# Reading a minibinder interface on a universal stress protein

A tryptophan on a helix marks one end of this site on a bacterial universal stress protein. Beside it lie a hydrophobic strip, a strand edge and many acidic side chains.

Target sequence: MKILLAVDGSPCSKLAIDSIATRAWPTETLFKVITVLEPFHPELAGWHSGYVPLAIEAQQERLDEATTLVEETAERLWQCLKAEEKQLTADSKPVAIEVLEGNVKERIVECAREWHADMIVMGSHGRQGIEKLFLGSVSQAVLTEAPCSVEIVKRNSEK

Starting minibinder sequence: QNFSYQYIYKVMKAGGKYLLYLYDRKKKELKLLEEFPEDISKEEIRKRIKEYEKEYGDGVLMFSN

Here is the predicted structure of the unmutated complex.
């Protein structure tokens, strides 16, 4: 089984991590943790290759922050899996991470297709989400376009 | 597993080709590892990155599509 976890550091995203981390999974389940970084300089798509180092330098903090987010998410997930799974060996690598760049909904759906995900898990709202809406725009689009089941995790209003 | 990565393997498309950069997060240094023709598959780029990980160390893959 292949579970794609999409995170952005929002409250709903953190609840999505906890939802996965507190469940028992089949022993052969693989997880991929991703975040999507929106383009810093979208007009640079036609740049000469000599400008690529400057583009990377211009967004160093954004690259580091996105990388740290997936690292910390994966670490939490791995610790929970390790606690539940006594069969895991030193060679077991059930959690992978990747950072994607581009349109958020498109990259999530594309990643799920290319990786052959059985399920996408994500928060209902992103960092700028309006809680009185049932779903944020990204989660709505992912539900519509995903090649697999989608689990949307939302804050319990009574807690 | 260990999720504290020193390196980012960043793939960008520019100038009609794919560019694979190694970013060292500790030293804040950037190195061009390889250029690929525009028709290379993402699968082949991922394989090349796995080879570089044997030489430099594990890193986070960052793909710009």
């Amino acid at each position: 089984m292949k579970i794609l976890l999409a995170v952005d550091g929002s409250p709903c995203s953190k609840l999505a991590i906890d939802s996965i981390a507190t469940r028992a999974w089949p022993t052969e389940t693989l997880f991929k943790v991703i975040t999507v970084l929106e383009p810093f300089h979208p007009e640079l798509a036609g740049w000469h290759s000599g400008y690529v180092p400057l583009a990377i330098e211009a967004q160093q903090e954004r690259l580091d922050e996105a990388t740290t987010l997936v690292e910390e998410t994966a670490e939490r997930l791995w610790q929970c899996l390790k606690a539940e799974e006594k069969q895991l060996t030193a060679d077991s690598k059930p959690v992978a991470i990747e950072v994607l760049e581009g349109n958020v909904k498109e990259r999530i759906v594309e990643c799920a297709r290319e990786w052959h995900a059985d399920m996408i898990v994500m928060g209902s709202h992103g960092r700028q989400g309006i809680e009185k809406l049932f779903l944020g725009s990204v989660s709505q689009a992912v539900l519509t376009e995903a090649p697999c089941s989608v689990e949307i995790v939302k804050r319990n209003s009574e807690k | 597993q260990n999720f504290s990565y020193q390196y980012i393997y960043k793939v960008m498309k520019a100038g009609g080709k794919y560019l694979l950069y190694l970013y060292d997060r500790k030293k804040k240094e950037l190195k061009l590892l390889e250029e690929f023709p525009e028709d290379i598959s993402k699968e082949e780029i991922r394989k090349r990155i796995k080879e570089y990980e044997k030489e430099y160390g594990d890193g986070v893959l960052m793909f710009s599509n």

The binder's N-terminal loop rests against target W78, and its fourth strand pairs with target V99 and E101. Every structure and outcome here is computed, with nothing measured in an experiment.

Each variant is made from, and compared with, the reference: the best design so far. Residues belong to the binder unless marked as the target's.

## The N-terminus and the binder helix

Problem: Q1 touches target W78, K93 and P94 and hydrogen-bonds to the target V95 backbone. In the helix, K42 and R46 form salt bridges with target E114 and E98, respectively. Is Q1W+K42N+R46L predicted to make the binder stickier?

Solution: No, far less sticky, and the starting design remains the reference. No reliable bound structure emerges. Removing the salt bridges or crowding the terminus could be responsible.

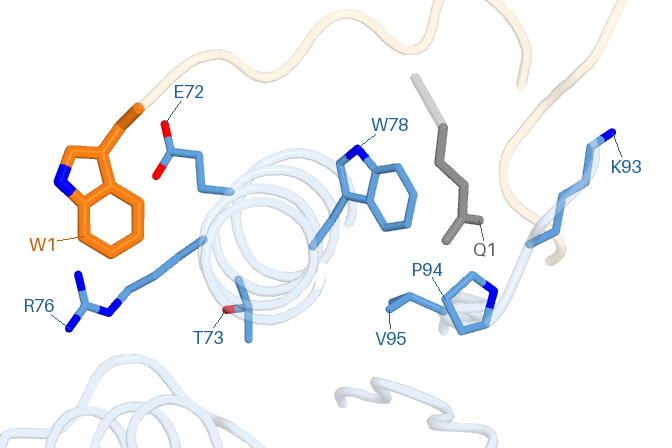
Q1W overlaid on the earlier pose near target W78, K93, P94 and V95, with the old side chain gray, the new one orange and target residues blue. These views use one predicted model apiece and draw its polar contacts as dashes; the text goes by what most predictions agree on, which may be fewer bonds.

## The paired strand

Problem: F63, in the fourth strand, makes backbone hydrogen bonds with target V99 and E101. Does F63L lose or gain predicted affinity?

Solution: Neither, so it is not kept. L63 only grazes the target strand from E98 to E101, a loosening that the outcome does not reflect.

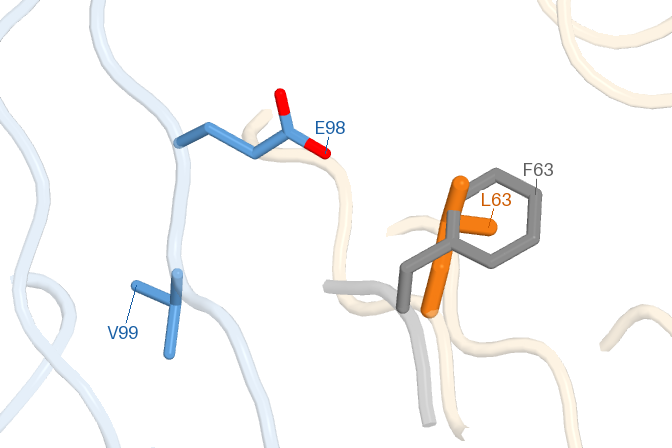
F63L beside target E98 and V99.

Problem: Nearby L61 leans on target E98 and pairs with the target V99 backbone. Is L61F a help, a hindrance or neither for modelled binding?

Solution: Neither, really, and leucine stays. F61 loses the contact with target E98 but keeps the backbone pairing, which may be this position's main job.

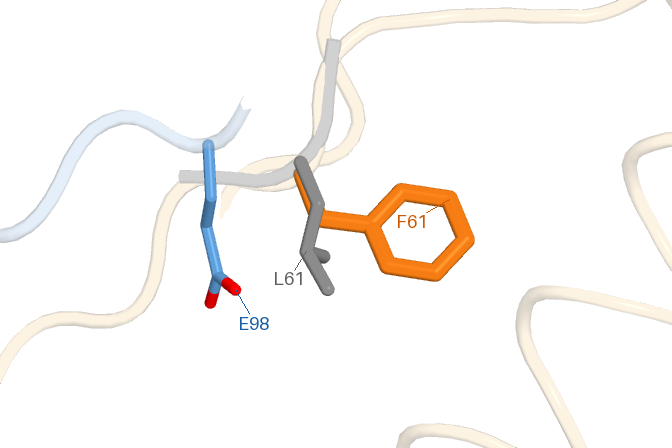
L61F beside target E98.

Problem: V60, on the same strand, nestles against target T67 and I97. Is V60A predicted to be harmful or helpful?

Solution: Harmful, apparently, so valine stays. Alanine hardly reaches either partner, while A14 loses touch with target S49 and Y21 with target P53. The smaller side chain probably leaves a gap between the target's helix and strand.

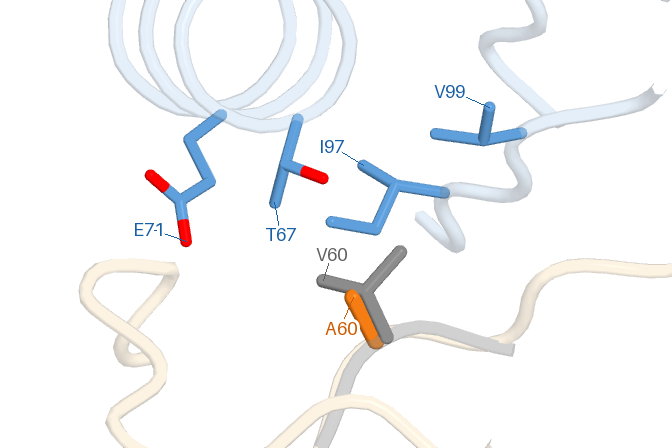
V60A among target T67, E71, I97 and V99.

Problem: F63 holds target V99 and E101 through its backbone. What is the net effect of F63W on computed binding?

Solution: A net gain, and this variant becomes the reference. W63 preserves the pairing and also lies against target L100, while Q1 adds a backbone hydrogen bond to target W78. The larger ring likely covers hydrophobic surface that phenylalanine and leucine cannot cover as well.

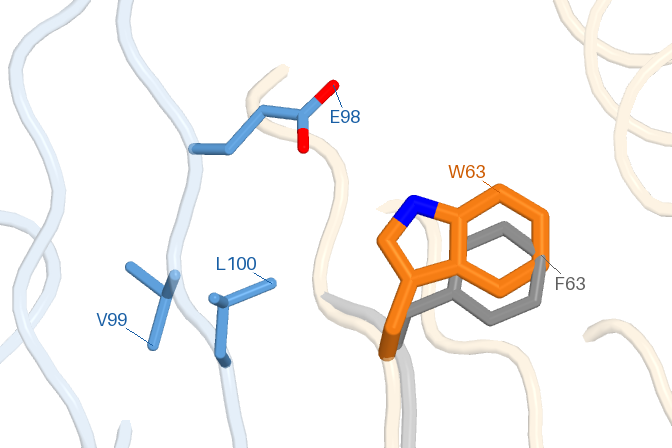
F63W with target E98, V99 and L100.

## The sheet and its loops

Problem: Loop residue Y5 touches target E71 and I97, its backbone hydrogen-bonding to the former. R46 pairs with target E98, close to the like-charged target K32. What's the predicted binding verdict on Y5W+R46N?

Solution: Unfavorable: much weaker binding is expected, and the reference stands. The binder cannot be placed with confidence. Either tryptophan's bulk or the missing salt bridge might explain this.

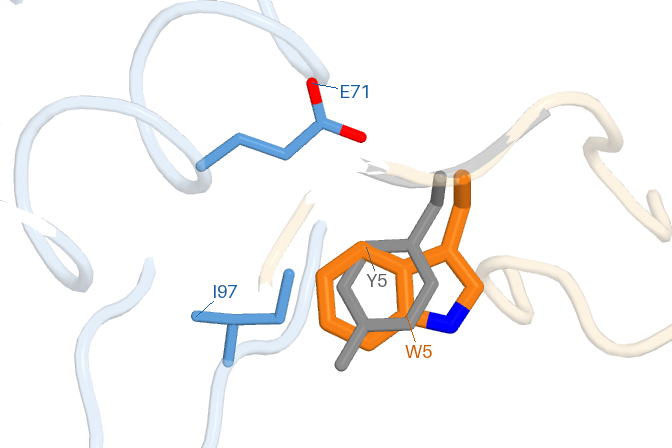
Y5W near target E71 and I97.

Problem: In the sheet, Y21 and L30 both touch target P53 and I56, and Y21 also meets target V52. V60 sits on target T67 and I97. Does Y21H+L30R+V60T make the modelled binder stickier?

Solution: No, less sticky, so it is dropped. H21 and R30 find no lasting partners, while T60 keeps its packing and hydrogen-bonds to target E71. M62 gains contact with target E101, but K10 loses its salt bridge there, and Y5 stops packing against target E71. Lost hydrophobic contact plausibly outweighs the new bond.

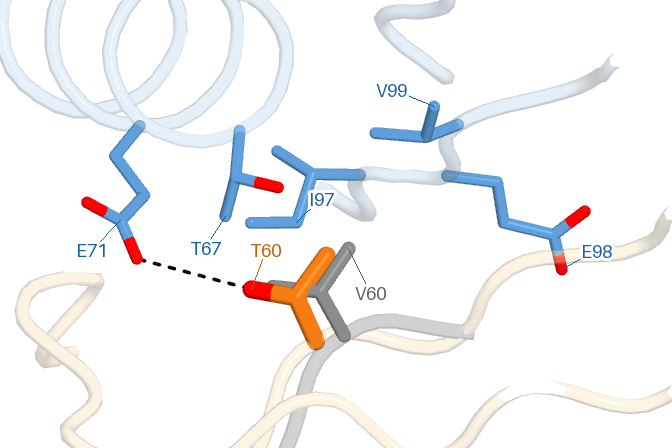
V60T with target T67, E71 and I97.

Problem: S64, just past the fourth strand, touches and hydrogen-bonds to target E101. Is S64D expected to lose or gain affinity?

Solution: It loses predicted affinity, and serine stays. D64 still touches target E101, as M62 now does, but the hydrogen bond disappears. The neighboring carboxylates probably repel.

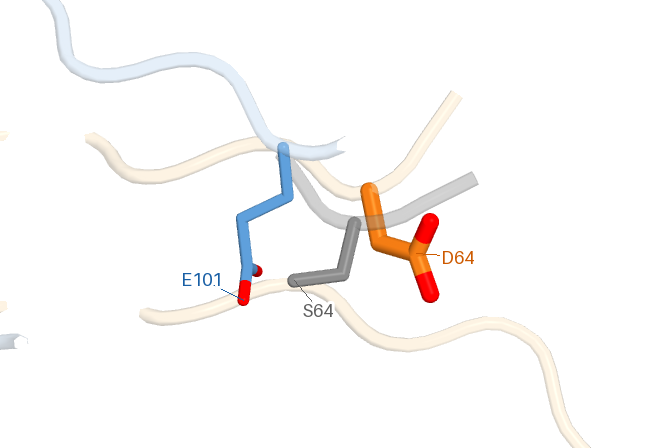
S64D beside target E101.

## The chain ends and early strands

Problem: Q1 lies among target W78, K93, P94 and V95, whereas K17, in the second strand, has no regular partner. Is Q1T+K17Q a predicted help, a hindrance or neither?

Solution: Neither, really, and the reference is unchanged. T1 merely brushes target E75, and Q17 stays free. M62 again meets target E101 as K10 lets go. N2 now touches target W78 and makes a backbone hydrogen bond to target E75, perhaps compensating for Q1.

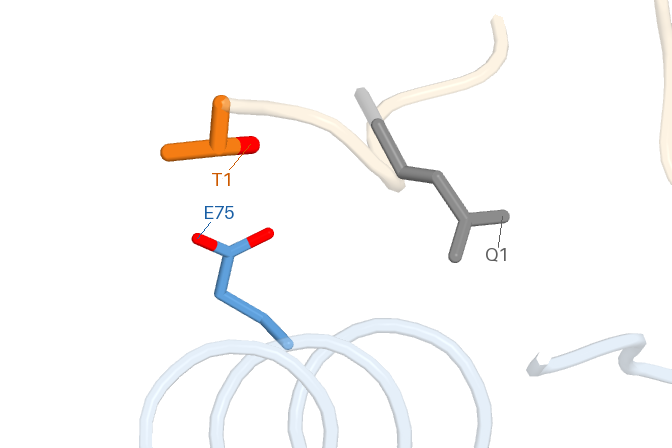
Q1T near target E75, with the old binder overlaid on the new pose.

Problem: Loop residue S4 skims target E71, first-strand I8 rests on target L63 and T67, and terminal N65 grazes target E101 and R107. Is S4D+I8V+N65R harmful or helpful in the prediction?

Solution: Neither, apparently, so it is set aside. D4 remains peripheral, and V8 retains only target L63. R65 touches target R107 and forms a salt bridge with target E110, while Y23 gains target L63 and D64. K10 loses its bridge to target E101, so gains and losses may cancel.

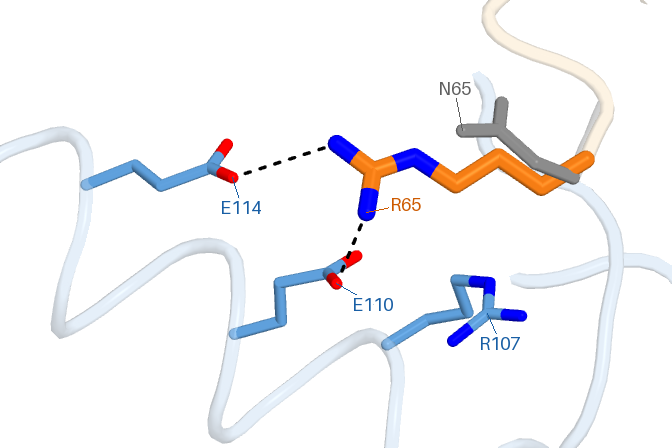
N65R with target R107, E110 and E114.

Problem: A14, in the first strand, touches target S49, and N65 skims target E101 and R107. What is the net effect of A14E+N65S?

Solution: A net gain in predicted binding, giving a new reference. E14 has no stable target contact, and S65 remains marginal. M62 gains contact with target E101, while K10 loses its salt bridge there. These contacts do not explain the improvement.

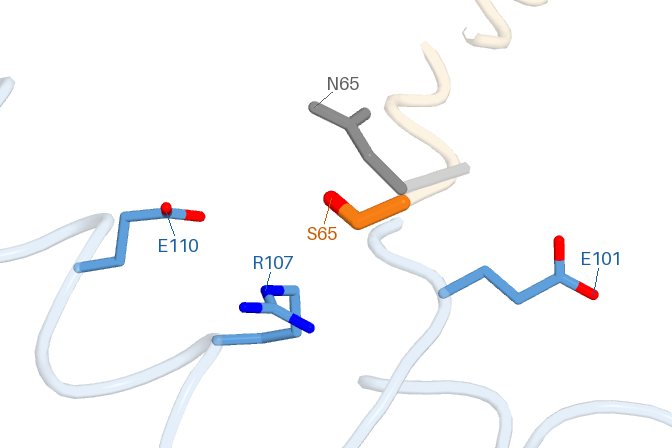
N65S near target E101, R107 and E110.

## The hydrophobic strip

Problem: Loop residue F3 is cradled by target E71, A74, E75, W78, V95 and I97. R46 pairs with target E98, and fourth-strand M62 touches target L63, V99 and E101. What's the binding verdict on F3N+R46V+M62K?

Solution: Unfavorable: far weaker predicted binding, and the reference holds. No dependable complex appears. Polar groups in hydrophobic sites and a missing salt bridge are all plausible causes, but their shares cannot be separated.

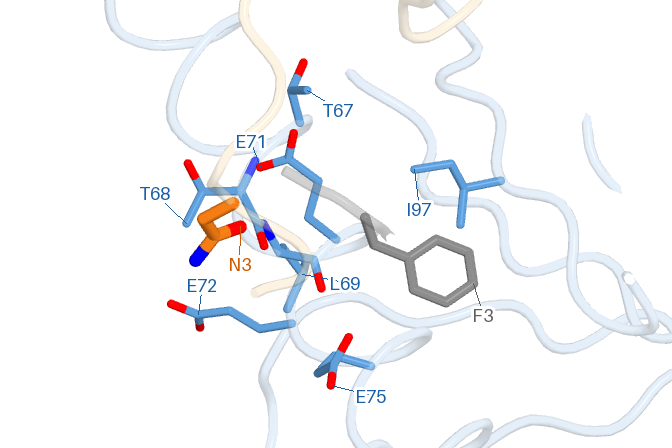
F3N overlaid on the earlier pose near target E71, E75 and I97.

Problem: S4 scarcely reaches target E71, while M62 lies against target L63, V99 and E101. Is S4Y+M62L expected to make the binder stickier?

Solution: No, much less sticky, so it is discarded. Y4 meets target E71 and E75, and L62 trades target E101 for L100. Packing is lost between F3 and target I97, Y5 and target E71, and Y23 and target Q60. Either substitution might nudge the binder out of its seat.

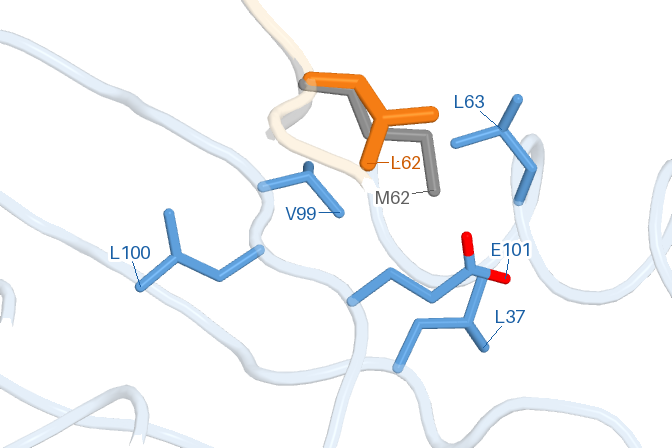
M62L among target L63, V99, L100 and E101.

Problem: M62 still spans target L63, V99 and E101. Does M62V alone lose or gain computed affinity?

Solution: Neither gain nor loss, and methionine stays. V62 keeps the same partners, K10 regains its bridge to target E101, and S65 hydrogen-bonds to target R107. Methionine itself therefore seems dispensable.

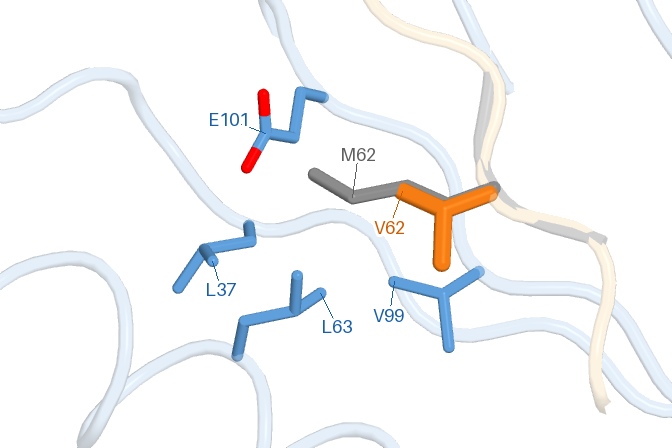
M62V among target L37, L63, V99 and E101.

Problem: I8 rests on target L63 and T67, R46 pairs with target E98, and S64 hydrogen-bonds to target E101. Is I8T+R46K+S64I a help, a hindrance or neither?

Solution: A hindrance to predicted binding, so it is not adopted. T8 barely reaches target T67, as does K46 with target E98. I64 touches target L63 and E101 without the hydrogen bond. K10 and S65 gain hydrogen bonds, but R25 loses its bridge to target D64, and M62 leaves target E101. Several losses probably add up.

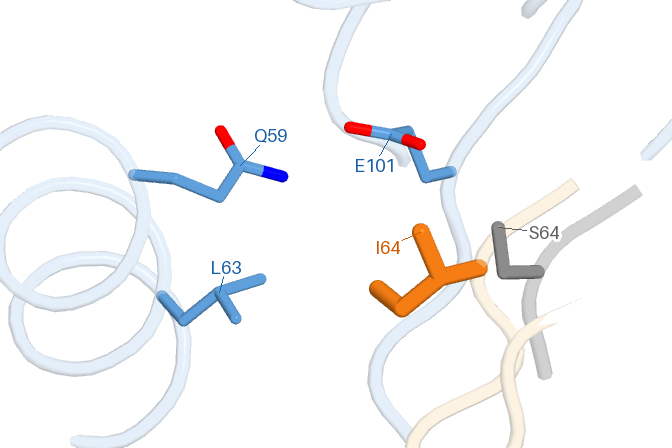
S64I with target Q59, L63 and E101.

## Along the target helix

Problem: Q1 contacts target W78, K93, P94 and V95, hydrogen-bonding to the last one's backbone. Is Q1V predicted to be harmful or helpful?

Solution: Harmful, apparently, and glutamine stays. V1 keeps only target W78. N2 does not step in as it does in the Q1T variant, which may explain the difference.

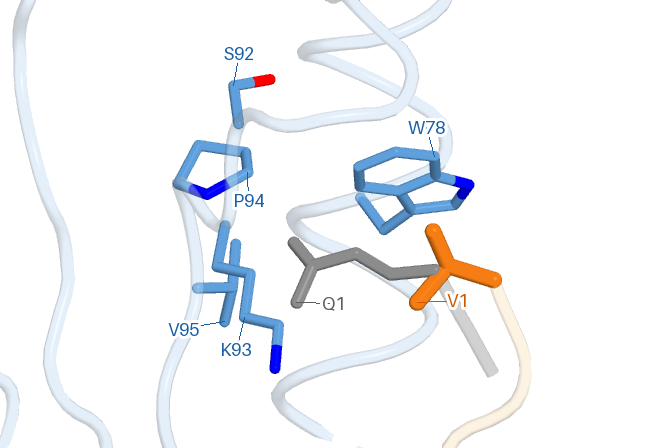
Q1V near target W78, K93, P94 and V95.

Problem: Q1 holds those same partners, second-strand Y23 touches target Q60, and S65 grazes target E101 and R107. What is the net effect of Q1D+Y23R+S65F?

Solution: A net gain in modelled binding, and the variant becomes the reference. R23 keeps target Q60 and forms salt bridges with target E57 and D64. D1 and F65 make only glancing contacts, while N2 engages target E75 and W78. R25 loses its bridge to target D64, and S64 releases target E101. Arginine's match to the acidic helix is a likely contributor, though no variant isolates it.

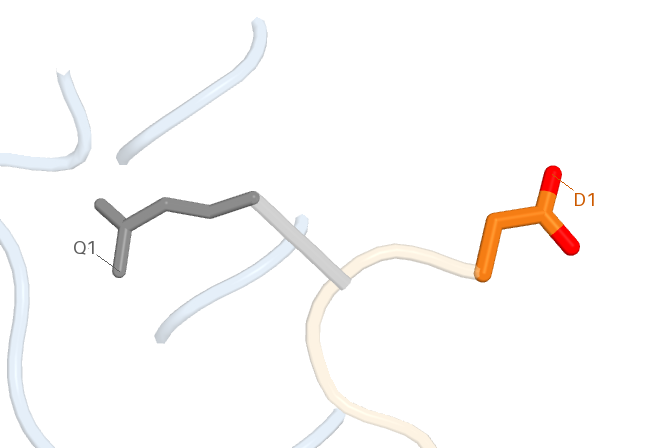
Q1D with the old binder overlaid on the new pose and no target residue near enough to draw.

Problem: Y5 lies on target E71 and I97, with a backbone hydrogen bond to that glutamate. What's the binding verdict on Y5N?

Solution: Indifferent: no real change is predicted, and tyrosine stays. N5 loses the packing but keeps the backbone bond and adds a side-chain hydrogen bond to target E71, possibly an even trade.

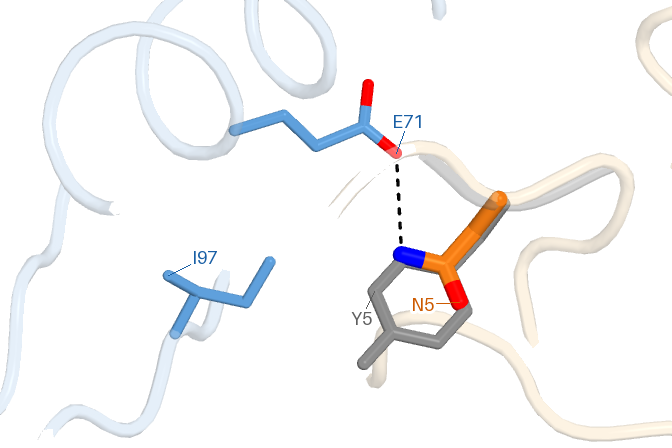
Y5N beside target E71 and I97.

Problem: First-strand I8 and K10 both touch target L63, and I8 also meets target T67. M62 contacts target L63, V99 and E101. Is I8M+K10R+M62R predicted to make the binder stickier?

Solution: No, far less sticky, and the reference stands. The bound arrangement becomes uncertain. Larger side chains may crowd target L63, and charge at position 62 may be costly, as the M62K variant also suggests.

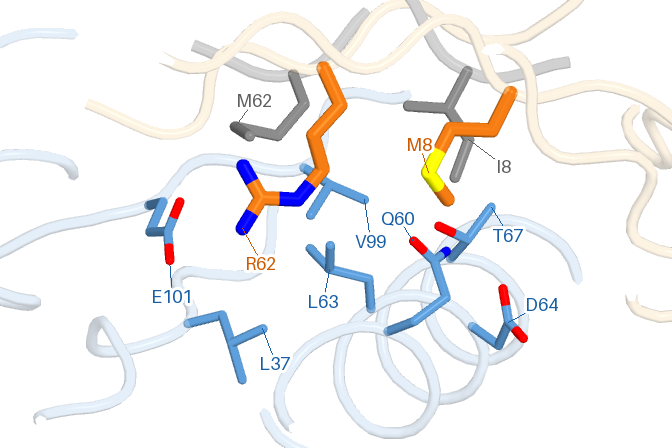
M62R and I8M among target L63, D64, T67, V99 and E101.

## The whole interface

The best design carries Q1D+A14E+Y23R+F63W+N65F relative to the start and is predicted to bind far better.

Final sequence: DNFSYQYIYKVMKEGGKYLLYLRDRKKKELKLLEEFPEDISKEEIRKRIKEYEKEYGDGVLMWSF

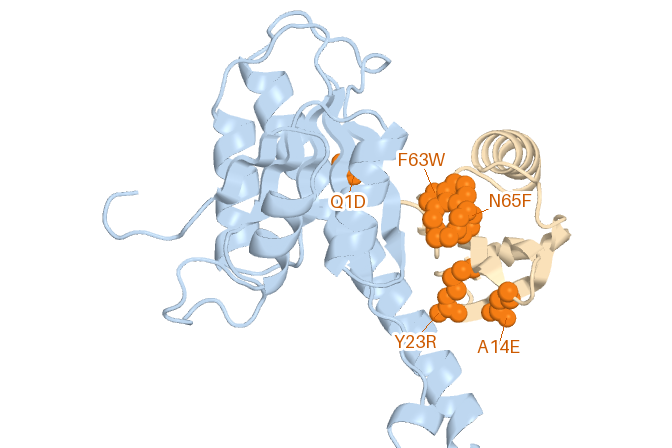
The final complex, with the target pale blue, the binder pale orange and side chains that differ from the start as orange spheres.

The predictions favor a binder whose positions 61 and 63 pair backbones with target V99 and E101, with tryptophan at 63 covering target L100. Alongside, they favor hydrophobic side chains: F3 by target W78, I8 and methionine or valine at 62 by target L63, and valine over alanine at 60.

Around this core, they favor positive residues facing target acids: R23, R25 and K28 along the helix, K42 by target E114 and R46 by target E98. None is tested alone, although every variant replacing R46 fares worse. Either Q1 or N2 can apparently cover target W78, and positions 5 and 61 tolerate some change.

The predictions disfavor an acid at 64 beside target E101 and valine at position 1. More tentatively, because the evidence comes from combined substitutions, they disfavor charge at 62 and polar replacements at 3 or 8.